Antibody Fv design against ribosomal protein L29

The target was 50S ribosomal protein L29 from Cytophagales: MAFETKTKLKIEKRISELKTIQSDYFKTKKSERPSEGLDTAREELNRLKTILANSYRGRENSQEDTDFVNSTFA

The starting heavy and light variable domains, each numbered sequentially, were: VH: EVQLQQSGPDLVKPGASVKISCKTSGYTFTYASIHWVKQSHGKSLEWIGGIILSDGDTSYNQKFKDKATMTVDKSSSTGYMELRSLTSEDSAVYYCTRKSIHRFRRIILAYWGQGTLVTVSS VL: DIQMTQTTSSLSASLGDRVTITCSASQGIFKYLNWYQQKPDGTVKLLIYYSSKLYSGVPSRFSGSGSGTDYSLTISNLEPEDIATYYCQQSLIAPVTFGGGTKLEIK

A model of the two together, with the target as the first chain:
Amino acid sequence: MAFETKTKLKIEKRISELKTIQSDYFKTKKSERPSEGLDTAREELNRLKTILANSYRGRENSQEDTDFVNSTFA
Amino acid sequence: EVQLQQSGPDLVKPGASVKISCKTSGYTFTYASIHWVKQSHGKSLEWIGGIILSDGDTSYNQKFKDKATMTVDKSSSTGYMELRSLTSEDSAVYYCTRKSIHRFRRIILAYWGQGTLVTVSS
Amino acid sequence: DIQMTQTTSSLSASLGDRVTITCSASQGIFKYLNWYQQKPDGTVKLLIYYSSKLYSGVPSRFSGSGSGTDYSLTISNLEPEDIATYYCQQSLIAPVTFGGGTKLEIK
Repeated sequence: MAFETKTKLKIEKRISELKTIQSDYFKTKKSERPSEGLDTAREELNRLKTILANSYRGRENSQEDTDFVNSTFA
Repeated sequence: EVQLQQSGPDLVKPGASVKISCKTSGYTFTYASIHWVKQSHGKSLEWIGGIILSDGDTSYNQKFKDKATMTVDKSSSTGYMELRSLTSEDSAVYYCTRKSIHRFRRIILAYWGQGTLVTVSS
Repeated sequence: DIQMTQTTSSLSASLGDRVTITCSASQGIFKYLNWYQQKPDGTVKLLIYYSSKLYSGVPSRFSGSGSGTDYSLTISNLEPEDIATYYCQQSLIAPVTFGGGTKLEIK
């Protein structure tokens, strides 16, 4: 199943945002870093990278990952 | 360590407006958004919207788009929510909350103010 | 919008009990589910985020699990300070939405 170009662009934008979140976290003074949110940002980043890699390589994404993309990006 | 202090309770008449303040302290100014949540008597919590402290960008629940206006004053690290055209259905406790990770995605409400009771009485 | 349902509005248990509070979503939310505790005085605290991640400073007797549409909060070894109302909240898409709450009372 191929995602529309608009959906792929939204995924790429989200990946960029997640990378920025991680960078900003580590630039923040350690005593001021939020105690929540980094771990889930990393998990979402890895998930989206995998989804795009499967799409690029012609491999099917799972129905769950397809539903995830369609629920939040389509 | 992060604290949100809300303005005190308000008793107001139908048709009037009210403005609730939420003063933040600690590390909130650069990366945080203030979110507002309504709790009606005996009812669940409803998300009203959020506002980014650093640039004033907003995201509203469409249900509240015509009822609530969120603003910030960066110099005092204070957020505000104005409720207009008040009716008895607006009687509730209103919470301000803070999300630490920037922008309006995957909202986790880690820090909560003490709540502000608004009573609309004729 | 995603509707969140907590079918049990009130629950009684004894000190030391293991208590499970459930929450369901009207569609899959991919573990983007948070739990909050509201004390009788109105104080609200985050307990669990992303279905199972314990927020800093929350006692380890609190745990969360679930996937798809079905999620739960478990309190082991119930203590007096656990008297509260517990809310689930989906964080997948705006507007974020809350369950109706489950009030926990100790016998």

All structures and changes in binding described here were predicted by computation, not measured.

The first candidate, light Tyr55Met, improved predicted binding. The CDR-L2 tyrosine had only grazed target loop residues Ser35 and Glu36, whereas methionine lay against Glu36, perhaps because a flexible chain fitted there more easily than a ring. In CDR-H1, heavy Phe29 also gained contact with target Tyr25, and heavy Tyr31 with target Thr20 and Ile21. This became the working design.

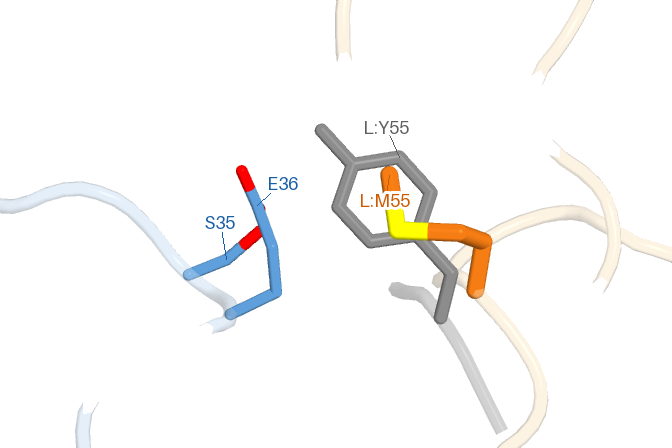
Light Tyr55Met beside target Ser35 and Glu36, with the old side chain gray, the new one orange and target residues blue. Each close-up shows one of several predicted models, with close polar atoms joined by dashes; the text follows the consensus of the predictions, so the two can differ.

Heavy Arg106Tyr/light Phe30Ser greatly reduced predicted binding, and the complex could not be modelled reliably. Heavy Arg106 in CDR-H3 had formed a salt bridge with target Glu44 and a hydrogen bond with Thr72. Light Phe30 in CDR-L1 had rested against target Glu64, Asp67 and Phe68. Tyrosine lacks the charge and serine the broad surface, so either loss could have been responsible.

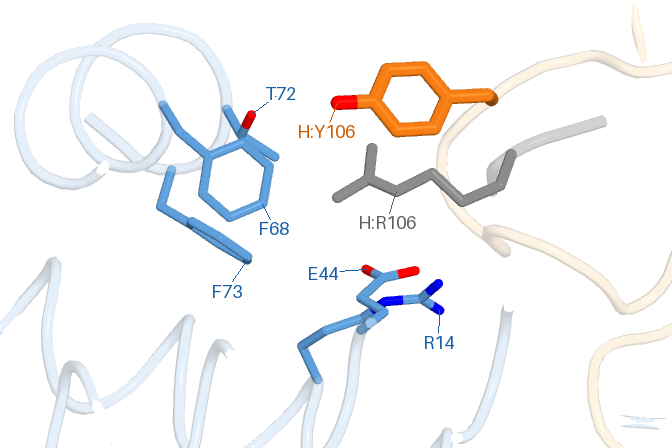
Heavy Arg106Tyr with target Arg14, Glu44, Phe68, Thr72 and Phe73.

With heavy His102Leu alone, predicted affinity decreased sharply, and the binder's placement was again uncertain. The CDR-H3 histidine had hydrogen-bonded to target Arg14 and the Gly37 backbone while touching Ala41. Leucine's side chain cannot make those bonds, which may have mattered in this sequence, although no dependable structure was available to show it.

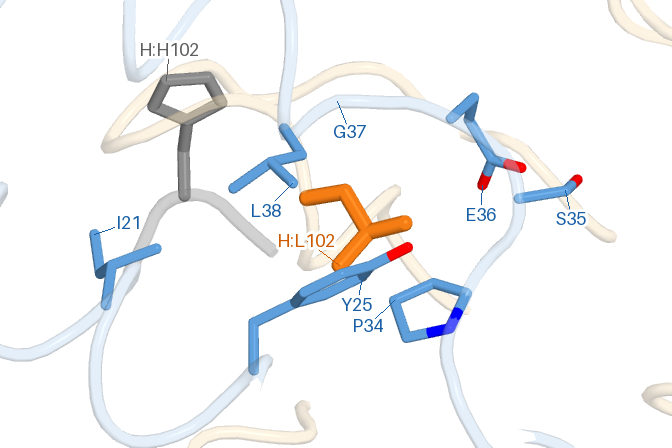
Heavy His102Leu, laid onto the earlier design's pose, near target Ile21, Pro34, Glu36, Gly37 and Leu38.

Heavy Phe29Leu/His102Asn left predicted binding essentially unchanged. Heavy Asn102, still polar, kept the hydrogen bond to target Arg14 and met Ile21 in place of Gly37 and Ala41. The smaller heavy Leu29 held target Asp24, Thr28 and Pro34 but lost Tyr25. Nearby, heavy Thr30 gained a hydrogen bond to target Asp24, and heavy Ile101 lost target Pro34. These changes seemed to balance, and neither mutation was kept.

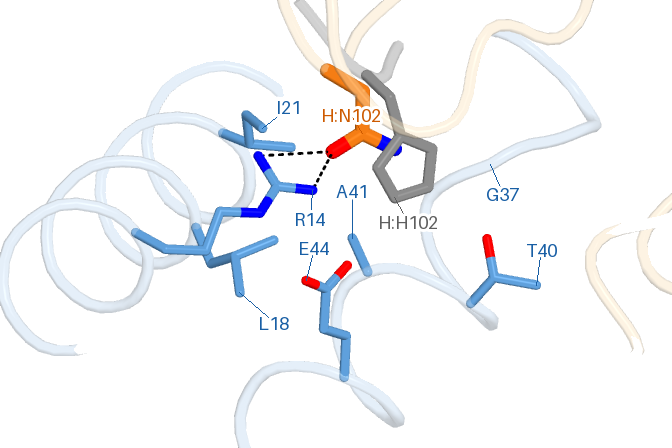
Heavy His102Asn among target Arg14, Ile21, Gly37 and Ala41.

The candidate carrying heavy Lys99Met/His102Leu ranked higher and became the working design. Neither lysine nor methionine at CDR-H3 position 99 touched the target consistently, and heavy Leu102 only brushed target Gly37, Thr40 and Ala41. The gains lay elsewhere: heavy Tyr31 hydrogen-bonded to target Asp24, and heavy Tyr111 settled against target Glu36.

Since heavy His102Leu alone had ranked far lower, heavy Met99 made the difference in that background, possibly because removing a charge altered how the loop sat. Histidine's hydrogen bonds were evidently dispensable here. Heavy Lys99Met was not tried by itself.

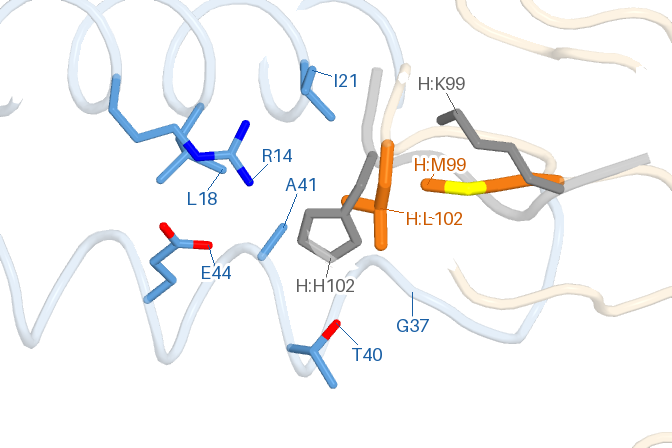
Heavy Lys99Met/His102Leu with target Arg14, Ile21, Gly37, Thr40 and Ala41.

Predicted binding stayed about the same with heavy Ala110Ser/light Met55Phe. Both positions faced target Glu36. In CDR-H3, serine's hydroxyl made a hydrogen bond where alanine had simply touched it, and light Phe55 leaned on it as methionine had. However, heavy Tyr111 lost its hydrogen bond and packing with the same glutamate, and light Ile93 lost target Thr72. One partner for the glutamate appeared to have been traded for another, and the working design was retained.

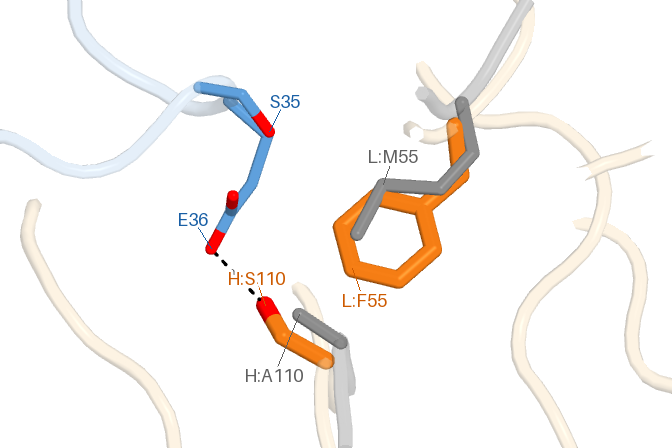
Heavy Ala110Ser/light Met55Phe around target Ser35 and Glu36.

Heavy Phe29Ile/light Tyr32His was expected to be a much weaker binder. Heavy Phe29 had covered target Asp24 and Tyr25, but isoleucine found no lasting contact. In CDR-L1, light Tyr32 had lain against target Phe68, which the smaller, more polar histidine hardly reached. Hydrogen bonds from heavy Tyr31 to target Asp24 and heavy Arg105 to target Thr72 also disappeared. Packing had thinned on two separate target helices, and either site could have accounted for the drop.

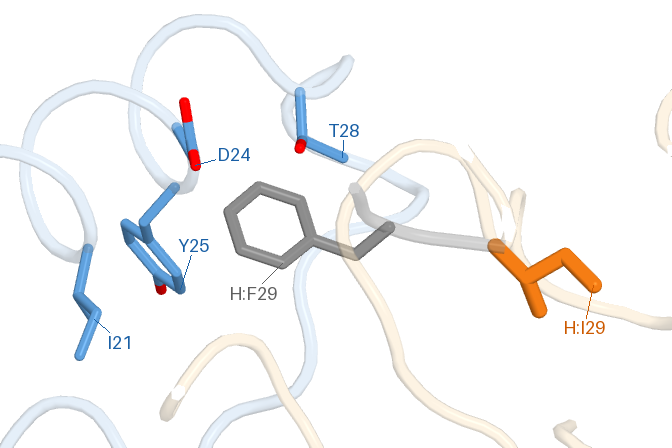
Heavy Phe29Ile facing target Ile21, Asp24, Tyr25 and Thr28.

For heavy Arg106Lys/light Tyr50Asn, predicted affinity fell steeply. Heavy Lys106 touched target Thr40, Glu44 and Phe68, but reproduced neither arginine's salt bridge to Glu44 nor its hydrogen bond to Thr72. In CDR-L2, light Asn50 hydrogen-bonded to target Thr40 but gave up the ring's packing against Thr40 and Glu43. Heavy Tyr31 also left target Asp24. The contacts suggested that arginine's broad, multi-donor tip offered more than charge, though the lost tyrosine may have mattered as much.

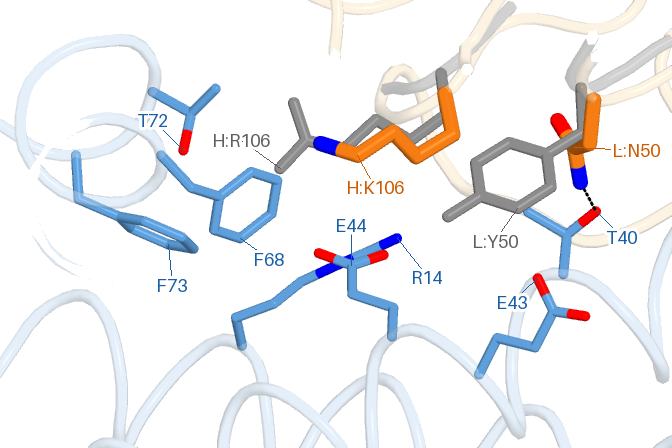
Heavy Arg106Lys/light Tyr50Asn with target Thr40, Glu43, Glu44, Phe68 and Thr72.

Heavy Ser100His/light Leu92Thr ranked far lower than the working design. The small CDR-H3 serine had sat against target Pro34 and hydrogen-bonded to Glu36, while histidine only pressed against Glu36. In CDR-L3, threonine lost leucine's hydrophobic contact with target Phe68 and just skimmed Thr72. CDR-H1 contacts changed too, with heavy Thr30 replacing heavy Tyr31 at target Asp24 and heavy Tyr27 losing target Glu32. Extra bulk beside the target loop, shorter reach toward the phenylalanine, or both were plausible causes.

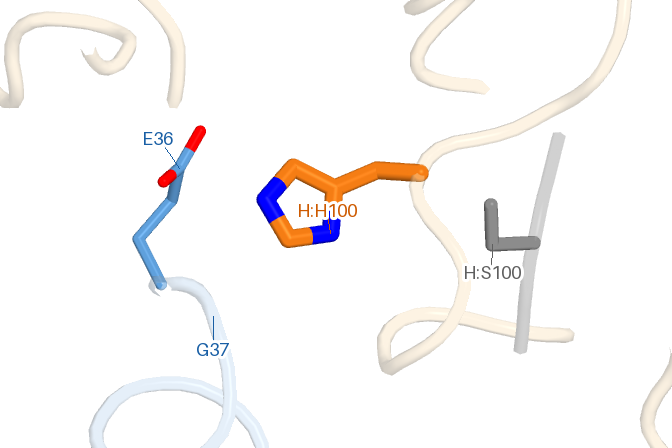
Heavy Ser100His near target Glu36 and Gly37, with the old binder laid onto the new pose.

At the same positions, heavy Ser100Val/light Leu92Trp was expected to reduce affinity greatly, and no trustworthy binding arrangement emerged. Valine removed the hydroxyl that had bonded to target Glu36, and tryptophan put a much larger side chain where leucine had met target Phe68. Crowding was possible, but the uncertain model could not establish a cause.

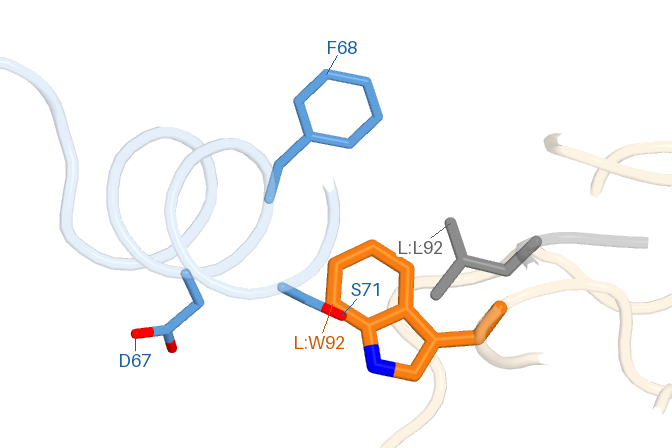
Light Leu92Trp beside target Asp67, Phe68 and Ser71.

Two CDR-H3 mutations, heavy Arg105Trp/Ile108Leu, reduced predicted binding. Heavy Arg105 had hydrogen-bonded to the side chain and backbone of target Thr72 and touched Phe73 and Arg14. Tryptophan kept only the Arg14 contact. Heavy position 108 remained marginal, shifting from target Thr40 to Glu36, while heavy Arg106 lost packing with target Glu44 and Thr72. Removing the positive charge beside target Arg14 might have seemed attractive, but any relief apparently did not cover the losses.

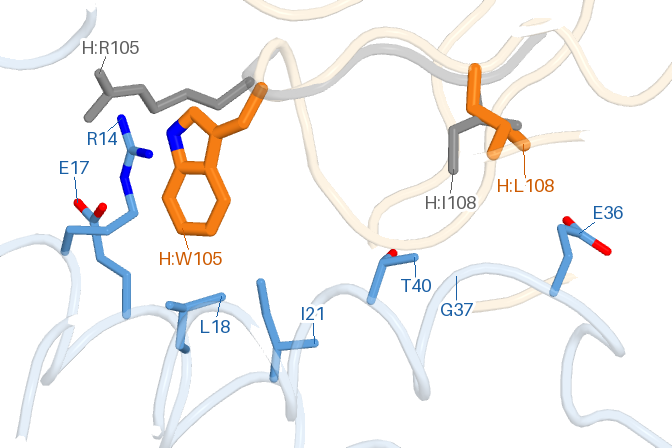
Heavy Arg105Trp/Ile108Leu with target Arg14, Glu17, Glu36 and Thr40.

Heavy Ile101Gln/Tyr111His, also in CDR-H3, gave a weaker predicted binder. Isoleucine had occupied a largely nonpolar patch formed by target Ile21, Pro34, Gly37 and Leu38. Glutamine kept Ile21 and hydrogen-bonded to target Asp24, but left the other residues. Heavy His111 made only faint contact with target Glu36, where tyrosine had both packed and hydrogen-bonded. Both mutations loosened the hold on the target loop, which probably outweighed the new polar contact.

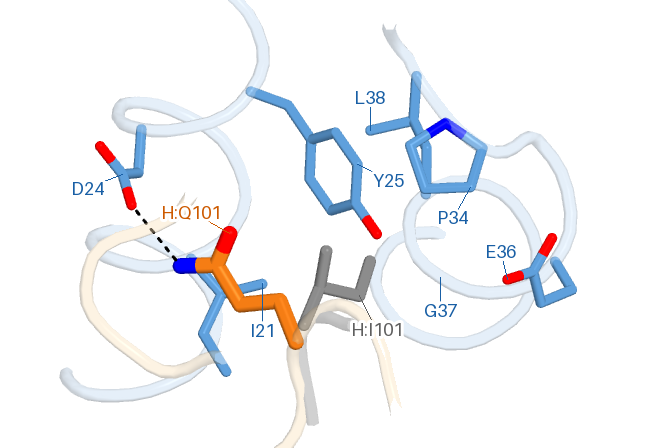
Heavy Ile101Gln with target Ile21, Asp24, Pro34, Gly37 and Leu38.

With heavy Ser54Gly/Ile101Leu, predicted affinity increased, and both mutations entered the working design. Heavy Leu101 kept target Pro34, Gly37 and Leu38 and reached Tyr25 instead of Ile21. Heavy Thr30 took over hydrogen bonding to target Asp24 from heavy Tyr31, which gained target Glu17, while heavy Phe29 lost target Tyr25. Leucine's different branching may have suited the nonpolar patch. Position 54 in CDR-H2 made no regular target contact before or after, but an indirect effect of glycine could not be excluded.

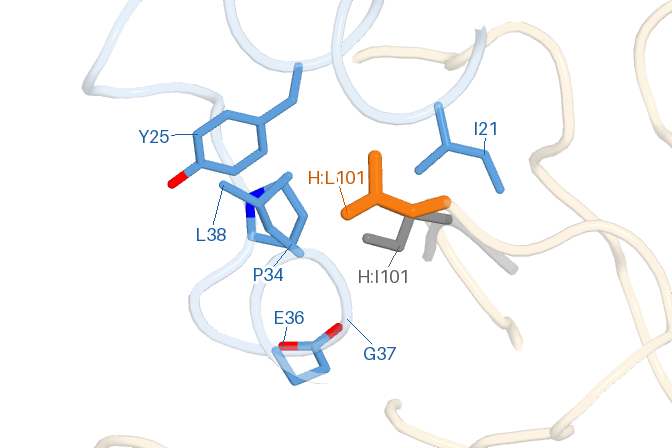
Heavy Ile101Leu among target Ile21, Tyr25, Pro34, Gly37 and Leu38.

Heavy Ser33Ala/light Phe30His ranked lower. Heavy position 33 in CDR-H1 had no persistent target contact in either form. Light His30 stayed against target Asp67 and Phe68 but lost the contact phenylalanine had made with Glu64. A smaller, more polar ring probably covered this helix less well, although the heavy mutation might have contributed by affecting its own loop.

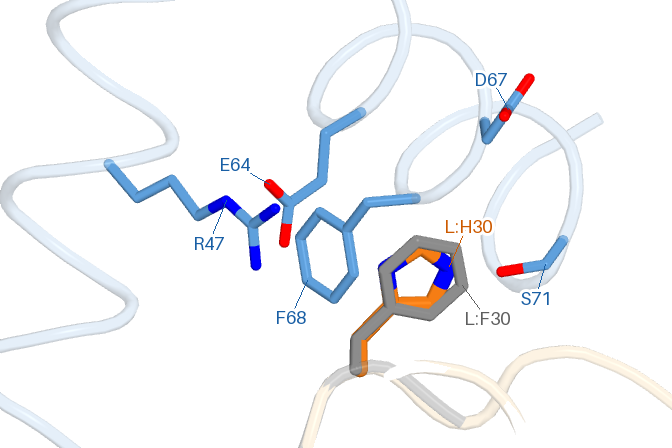
Light Phe30His next to target Glu64, Asp67 and Phe68.

Heavy Leu101Tyr/light Leu92Val strongly reduced predicted binding. Heavy Tyr101 still touched target Pro34, Gly37 and Leu38, exchanged Tyr25 for Ile21, and added hydrogen bonds to the Glu36 and Leu38 backbone. Heavy Ser100 also bonded to target Glu36, and light Lys53 formed a salt bridge with target Asp39. Light Val92, however, lost target Phe68 and scarcely reached Thr72, much as threonine had. That loss, or the cost of accommodating tyrosine, may have outweighed the added polar contacts.

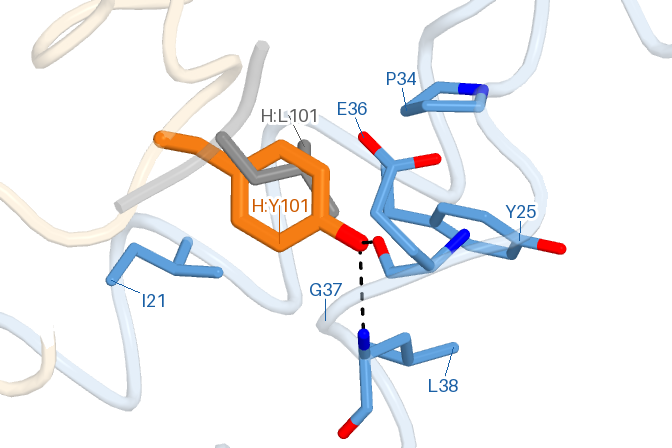
Heavy Leu101Tyr with target Ile21, Tyr25, Pro34, Glu36, Gly37 and Leu38.

The best design combined heavy Ser54Gly/Lys99Met/Ile101Leu/His102Leu with light Tyr55Met. It ranked far higher than the start, and its interface was predicted with confidence.

Its sequences were: VH: EVQLQQSGPDLVKPGASVKISCKTSGYTFTYASIHWVKQSHGKSLEWIGGIILGDGDTSYNQKFKDKATMTVDKSSSTGYMELRSLTSEDSAVYYCTRMSLLRFRRIILAYWGQGTLVTVSS VL: DIQMTQTTSSLSASLGDRVTITCSASQGIFKYLNWYQQKPDGTVKLLIYYSSKLMSGVPSRFSGSGSGTDYSLTISNLEPEDIATYYCQQSLIAPVTFGGGTKLEIK

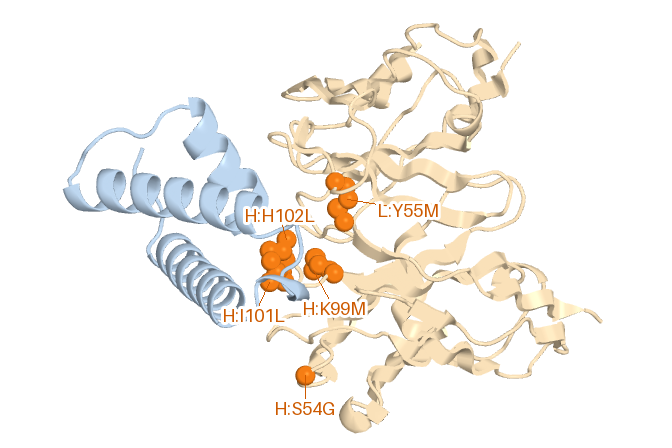
The whole final complex, with the target pale blue, the binder pale orange and side chains that differ from the start as orange spheres.

Overall, the predictions favored nonpolar coverage of the target's Pro34 to Leu38 loop and the neighboring Ile21 and Tyr25. Leucines at heavy 101 and 102 supplied it, the latter favored only alongside heavy Met99. Small heavy Ser100 sat at target Pro34, while heavy Ala110, heavy Tyr111 and light Met55 surrounded target Glu36. Heavy Tyr27, Phe29, Thr30 and Tyr31 extended the interface along the helix bearing target Asp24.

Around target Phe68, the preferred side chains were aromatic at light 30 and 32 and leucine at light 92. Light Tyr49 and Tyr50 covered the stretch from target Asp39 to Glu43. Arginines provided the main polar links, with heavy Arg103 pairing with target Glu17, heavy Arg106 with target Glu44, and heavy Arg105 and Arg106 bonding to target Thr72.

Because most mutations came in pairs, these preferences remained inferences. The predictions argued against replacing heavy Arg105 or Arg106, enlarging heavy Ser100, shrinking the side chains around target Phe68, and giving up close packing for an extra hydrogen bond.